# A minibinder at the surface of a YlxR protein

The target, a YlxR family protein from Cyanophyceae: MPQNYRRCVSCRKLDHRNSFWRIVRVFPSQQLQLDQGMGRSVYLCPQADCLKLAQKKDRLGRSLRLTVPESFYQVLWLRLQSSNSPEAAASSPAVEPAHSNLSSSEDWLKDRQEQN

The starting binder, 66 residues with two helices: SLLLEALKNDEEDPMEYYRQFSADMRNNPGKYSAGDVMQFMREFAEDMREARREIAEELARIAAQQ

In silico complex, binder last:
């Protein structure tokens, strides 16, 4: 596989890694995070059909070996609505997630500043 | 080879996580404790065992077709 190419976990489309959202299980905290961070990663097209399938079949959770909370999927759905308007953003500031995503919000901000 | 073809068809590259961690350690001295490194090694070993199982199953499937 070409070094900068990845596959969508839902539709298996092969494309440049920048075409996808990257969902990260951050090491060592094991928290879920979007786009930034070091950890197990899965890639997903920023499209409703792919997100719907990933949620229905638990593809994120199976690939990352953790339980993905419903609130995290709600964050992805909201991001999809925002991404459809401004398609150019490769990484977005985290919206404030509910529940178990509080630590993820803090990690998102920290990792985003360090890796951008 | 059959192994490379099995990895290309359905498998994530099991080494991507290892390569990412190795590079991050190298680029960020002091970020990870010795305990963190041992935890990563346990996770990587677990991932490699699963990948080997999946590869073996795919190779068996291919062999059954010949």
């Amino acid at each position: 596989m070409p070094q900068n190419y990845r596959r969508c976990v839902s539709c298996r489309k092969l494309d440049h890694r920048n075409s996808f959202w990257r969902i990260v299980r951050v090491f060592p905290s094991q928290q879920l995070q979007l786009d930034q961070g070091m950890g197990r990663s899965v890639y997903l097209c920023p499209q409703a059909d792919c997100l719907k399938l990933a949620q229905k079949k638990d593809r994120l959770g199976r690939s990352l070996r953790l339980t993905v909370p419903e609130s995290f999927y709600q964050v992805l759905w909201l991001r999809l609505q925002s991404s459809n308007s401004p398609e150019a953003a490769a990484s977005s500031p985290a919206v404030e997630p509910a529940h178990s995503n509080l630590s993820s919000s803090e990690d998102w901000l920290k990792d985003r500043q360090e890796q951008n | 080879s059959l192994l490379l073809e099995a990895l290309k068809n359905d498998e994530e590259d099991p080494m991507e996580y290892y390569r990412q961690f190795s590079a991050d350690m190298r680029n960020n001295p002091g970020k990870y404790s010795a305990g963190d490194v041992m935890q990563f090694m346990r996770e990587f070993a677990e991932d490699m065992r699963e990948a080997r199982r999946e590869i073996a199953e795919e190779l068996a499937r291919i062999a059954a077709q010949q």

The site combines a nonpolar patch, target Phe27 and Met38, with arginines that include Arg6, Arg22, Arg40 and Arg65. The starting binder covers the patch with aromatic rings and offers acidic and polar side chains to the arginines. All binding outcomes and structures here are computed, not measured. Each mutant is made from and compared with the working design, meaning the best binder so far.

## Around target Phe27 and Met38

What happens with Gln20Arg and Phe21Met in binder helix 1, plus Arg42Ile in helix 2?

Result: The mutant is predicted to bind worse. Gln20 hydrogen-bonds to target Arg22, whereas Arg20 puts a positive charge beside it, a plausible penalty despite a new bond to target Ser41. Met21 still touches the patch in a shifted pose, and position 42 has no steady contact either way.

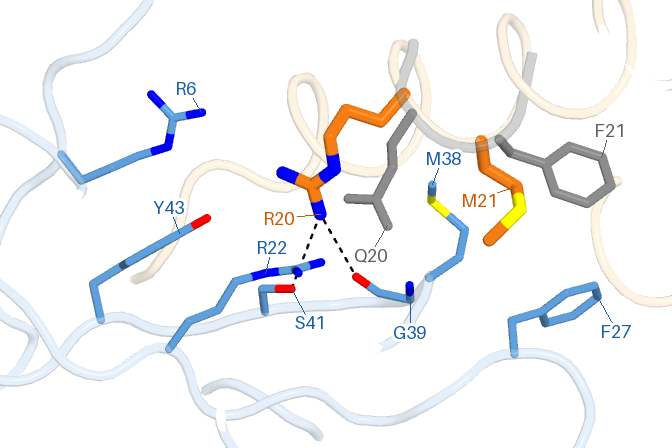
Gln20Arg and Phe21Met near target Arg22, Phe27 and Met38, with old side chains gray, new ones orange and target residues blue. Throughout, dashed lines are the polar contacts of just the one model drawn; only those that persist from model to model count as bonds in the text.

How about Asp10Tyr, Glu12Tyr and Gln20Glu, all in helix 1?

Result: Predicted affinity is lower. Glu20 forms a salt bridge with target Arg22 but gives up glutamine's contacts with target Met38 and the Gly39 backbone. Tyr12 rests on target Arg40, which loses its bridge to binder Glu43, and Tyr10 finds no lasting partner. The new charge pair may not repay these losses.

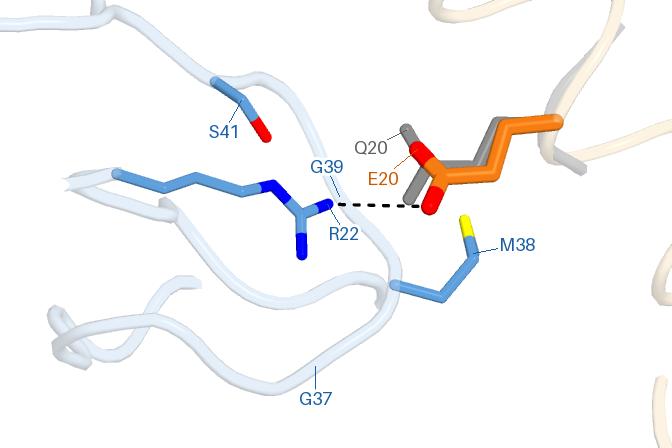
Gln20Glu beside target Arg22, Met38 and Gly39.

What do Asp36Trp, Gln39Arg and Glu43Tyr do along helix 2?

Result: The modelled interface deteriorates sharply. Tyr43 hydrogen-bonds to the target backbone but cannot keep glutamate's salt bridge with target Arg40. Trp36 holds target Phe27 but not Pro28, and Arg39 only grazes Phe27. The combined bulk may be what shifts the pose.

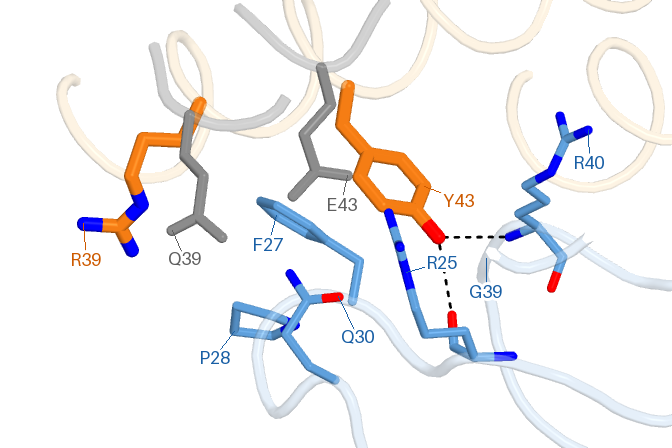
Glu43Tyr and Gln39Arg with target Arg25, Phe27 and Arg40.

What follows from Tyr32Lys in the loop, with Glu43Ser and Asp47Gly in helix 2?

Result: Predicted binding is far worse, and the binder cannot be placed reliably. The edits remove a ring from target Phe27 and acids from target Arg40 and Arg65, while glycine may also loosen the helix. Any of these could contribute.

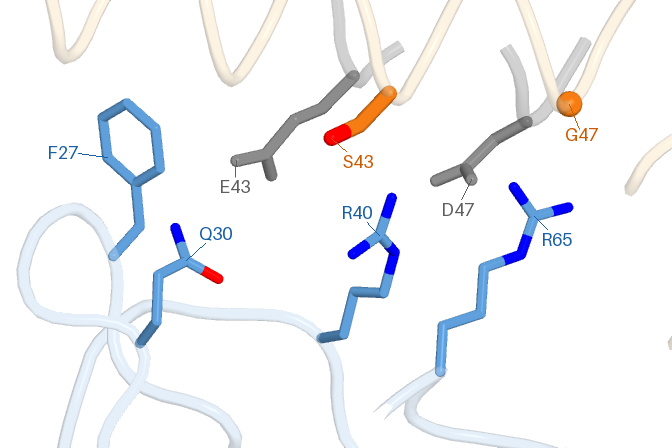
Glu43Ser and Asp47Gly laid onto the earlier pose, near target Phe27, Gln30, Arg40 and Arg65.

## Along the binder's first helix

Does Ala6Val, near the start of helix 1, make a difference?

Result: It is predicted to be harmless, with no real gain, and is not kept. Neither side chain makes a stable contact with the target in this pose, so the extra carbons probably have nothing to cover.

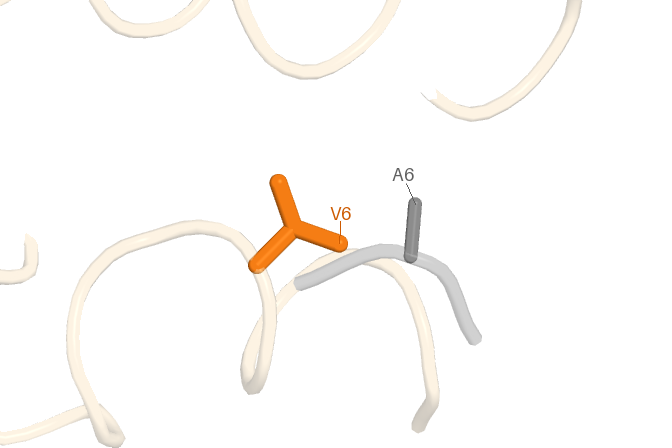
Ala6Val, with the old binder laid onto the new pose and no target residue close enough to draw.

What about Tyr17Gln, which exchanges a ring for an amide?

Result: The modelled interface deteriorates. Tyr17 lies across target Met38, Gly39 and Arg40, while Gln17 reaches only Arg40. The pose moves and binder Gln20 loses its contacts, suggesting that the broad ring helps seat this stretch of helix.

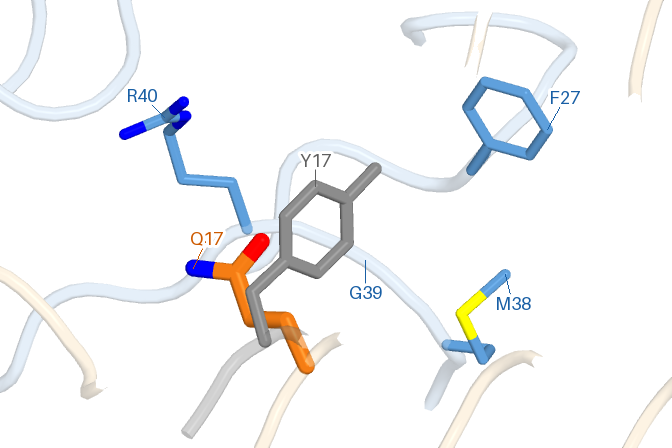
Tyr17Gln with target Phe27, Met38, Gly39 and Arg40.

How does Phe21Met fare alone?

Result: This edit is predicted to be harmful. Methionine touches target Phe27 and Met38 just as phenylalanine does, but the binder shifts and its Gln20 again disengages. A flexible chain may position the helix less well than a rigid ring.

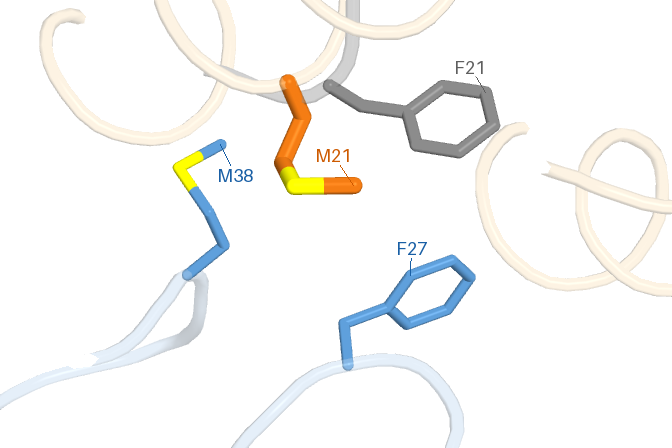
Phe21Met at target Phe27 and Met38, with the old binder laid onto the new pose.

And with a different ring there, Phe21His?

Result: Predicted affinity is much lower, and no dependable pose emerges. Histidine is smaller and more polar than phenylalanine, so target Phe27 and Met38 appear to favor a nonpolar surface as well as a ring shape.

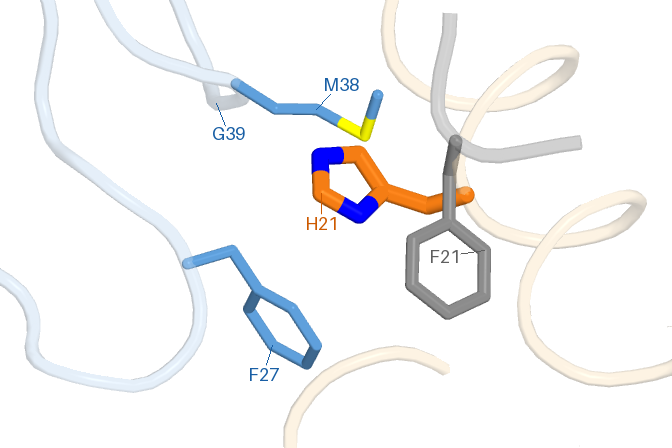
Phe21His with target Phe27, Met38 and Gly39.

What does Pro14Arg do within helix 1?

Result: The modelled interface improves greatly, and this mutant becomes the working design. Pro14 has no steady partner, whereas Arg14 lies against target Arg40 despite their like charges. The pose shifts, bringing binder Leu2, Leu3 and Glu5 onto target Tyr5, Leu14 and Pro2 respectively, while binder Gln20 loses its hydrogen bonds. Proline disrupts helical hydrogen bonding, so its removal may matter more than the arginine, though this mutant cannot separate the two.

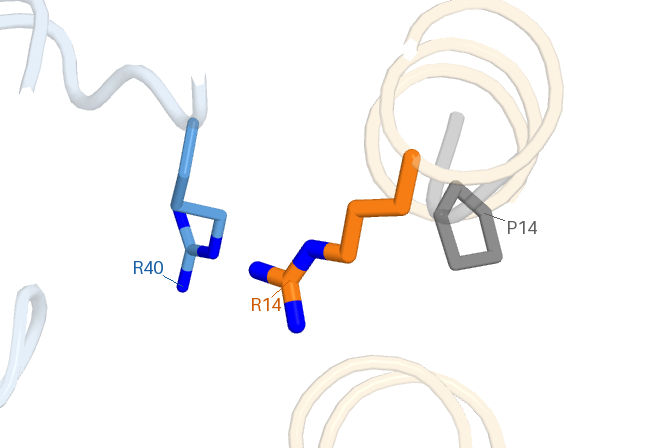
Pro14Arg beside target Arg40, with the old binder laid onto the new pose.

## The flank near target Arg65

With Arg14 carried forward, what comes of Glu50His in helix 2?

Result: The mutant is predicted to bind far worse. In the working design, Glu50 forms a salt bridge with target Arg65. His50 touches target Arg112 instead, and the lost charge pair is a likely cost.

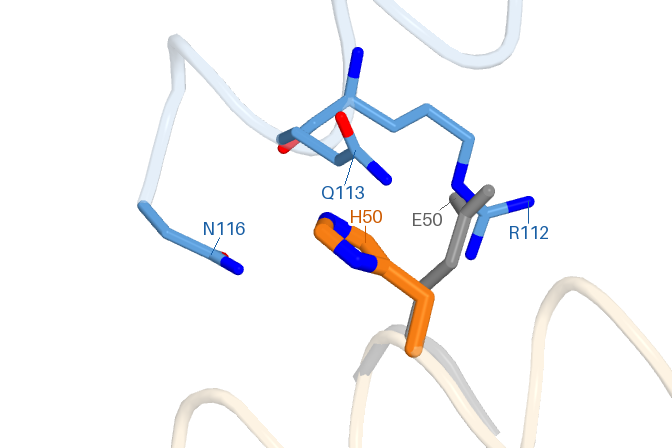
Glu50His near target Arg112, Gln113 and Asn116, with the old binder laid onto the new pose.

What if Tyr32Leu in the loop joins Phe40Leu and Glu46Lys in helix 2?

Result: Together they are predicted to be very harmful. Both original rings rest on target Phe27, and neither leucine does in the shifted pose. Lys46 still touches target Arg65, now with a like charge. Uncovering Phe27 is a plausible cause, but no edit is isolated.

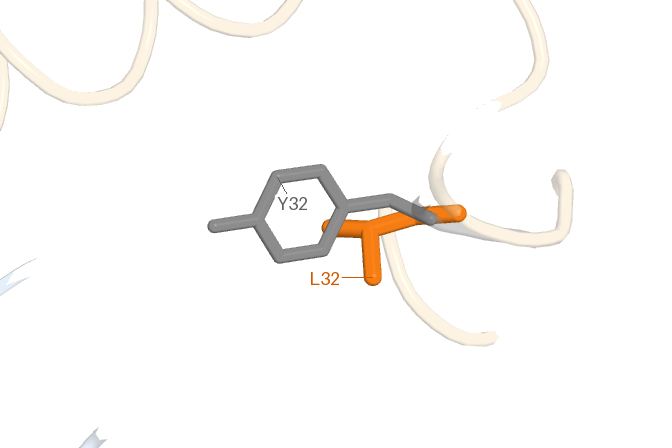
Tyr32Leu, with the old binder laid onto the new pose and no target residue within drawing range.

## The target's N-terminal segment and the central patch

How does helix 1 respond to Glu5Tyr?

Result: Predicted affinity falls steeply. Both side chains touch target Pro2, so the local contact does not explain it. Farther away, binder Tyr17, Asp24 and Glu43 lose contacts with target Arg40, Met38 and Gln30 respectively.

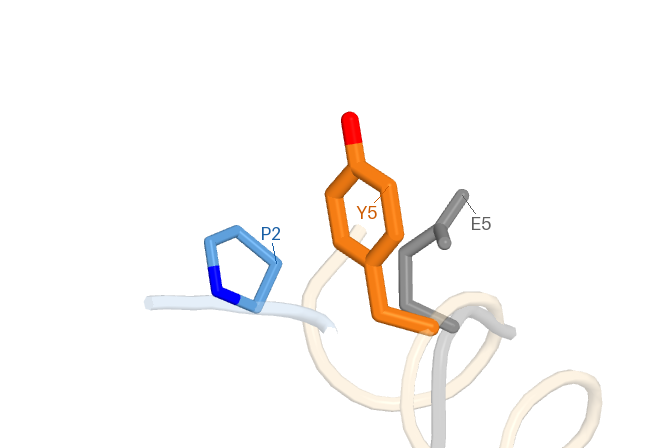
Glu5Tyr beside target Pro2.

What about Leu2Thr, Asp13Gln and Phe21Trp, spread along the same helix?

Result: Much worse binding is predicted, with no trustworthy placement of the binder. In the working design, Leu2 nestles against target Pro2, Tyr5 and Leu14, Asp13 pairs with target Arg6, and Phe21 meets target Phe27. Less nonpolar surface, a missing charge or an oversized ring could each be responsible.

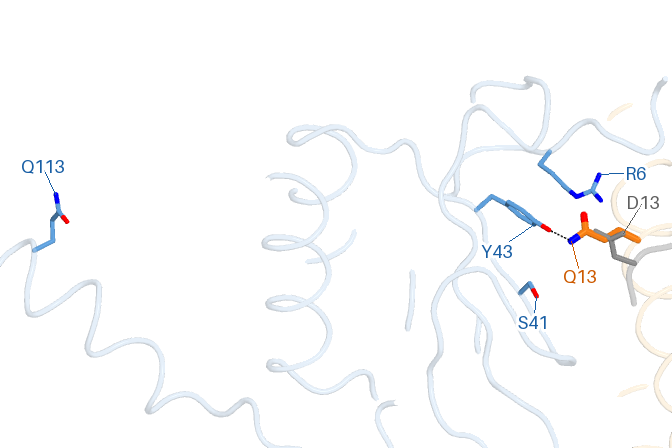
Asp13Gln with target Arg6, Ser41, Tyr43 and Gln113.

Where does Ala6Tyr lead, combined with Asp36Glu and Glu50Ile in helix 2?

Result: The modelled interface deteriorates markedly. Ala6 sits against target Arg6, but Tyr6 reaches target Val9, Arg59 and Ser63, and binder Leu2, Leu3 and Glu5 lose contacts as the pose moves. Tyrosine may be too large here. Glu36 keeps aspartate's partners, while Ile50 touches target Arg65 without the salt bridge.

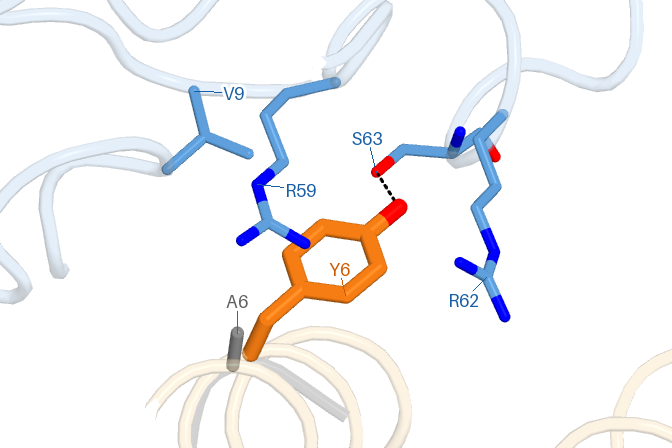
Ala6Tyr near target Val9, Arg59 and Ser63, with the old binder laid onto the new pose.

And Ala6Val, combined with Glu46Lys and Asp47Met in helix 2?

Result: The mutant is predicted to bind better, and all three edits enter the working design. Val6 extends alanine's contact with target Arg6 to Tyr5, Arg7 and Leu14. Lys46 leaves target Arg65, and Met47 trades salt bridges with target Arg25, Arg40 and Arg65 for packing against Arg40. Valine, neutral in the starting pose, may help now that it has a surface to fill, but the credit belongs to the set.

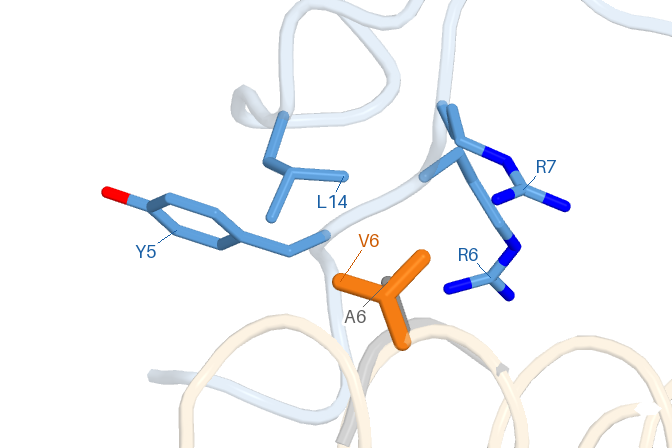
Ala6Val among target Tyr5, Arg6, Arg7 and Leu14.

What does Tyr17Phe do in helix 1?

Result: Predicted affinity is essentially unchanged, and Tyr17 stays. Although the pose shifts, either ring covers target Phe27, Met38 and Gly39, which suggests that the hydroxyl adds little.

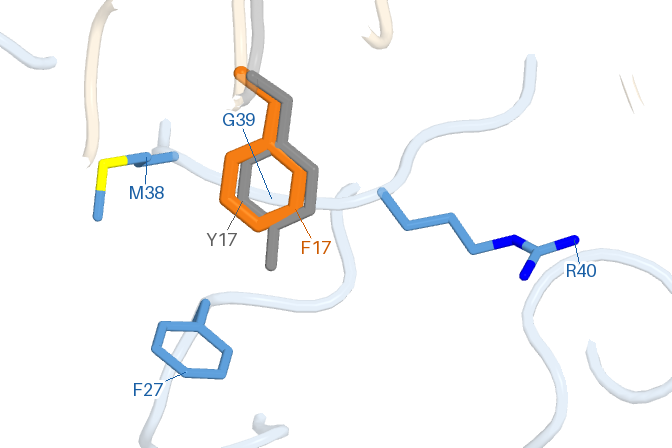
Tyr17Phe with target Phe27, Met38, Gly39 and Arg40.

## The whole interface

The best design carries Ala6Val, Pro14Arg, Glu46Lys and Asp47Met. Its interface is modelled with confidence, and it is predicted to bind far better than the starting binder.

Its sequence: SLLLEVLKNDEEDRMEYYRQFSADMRNNPGKYSAGDVMQFMREFAKMMREARREIAEELARIAAQQ

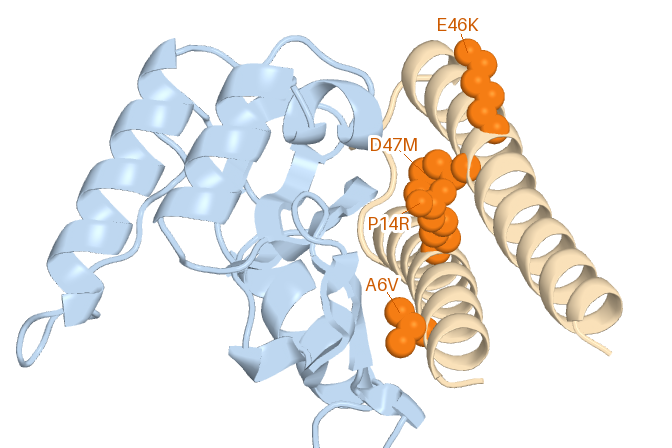
The final complex, with the target pale blue, the binder pale orange and side chains that differ from the start as orange spheres.

What does this target want from a binder? The predictions favor aromatic cover for target Phe27 and Met38: tyrosine or phenylalanine at binder position 17, phenylalanine at 21 and, on the evidence of combined edits, Tyr32 and Phe40. They favor arginine over proline at 14, in a pose where nonpolar Leu2, Leu3 and Val6 meet the surface around target Tyr5 and Leu14. Acids complete the modelled interface, with binder Asp13 pairing with target Arg6, Glu43 with Arg25, Glu50 with Arg40 and Arg65, and Glu54 with Arg7.

The predictions argue against glutamine at binder position 17, methionine or histidine at 21, tyrosine at 5, loss of the acid at 50 and, less certainly, a bulky ring at 6. They do not require every acid, since the best design does without Glu46 and Asp47.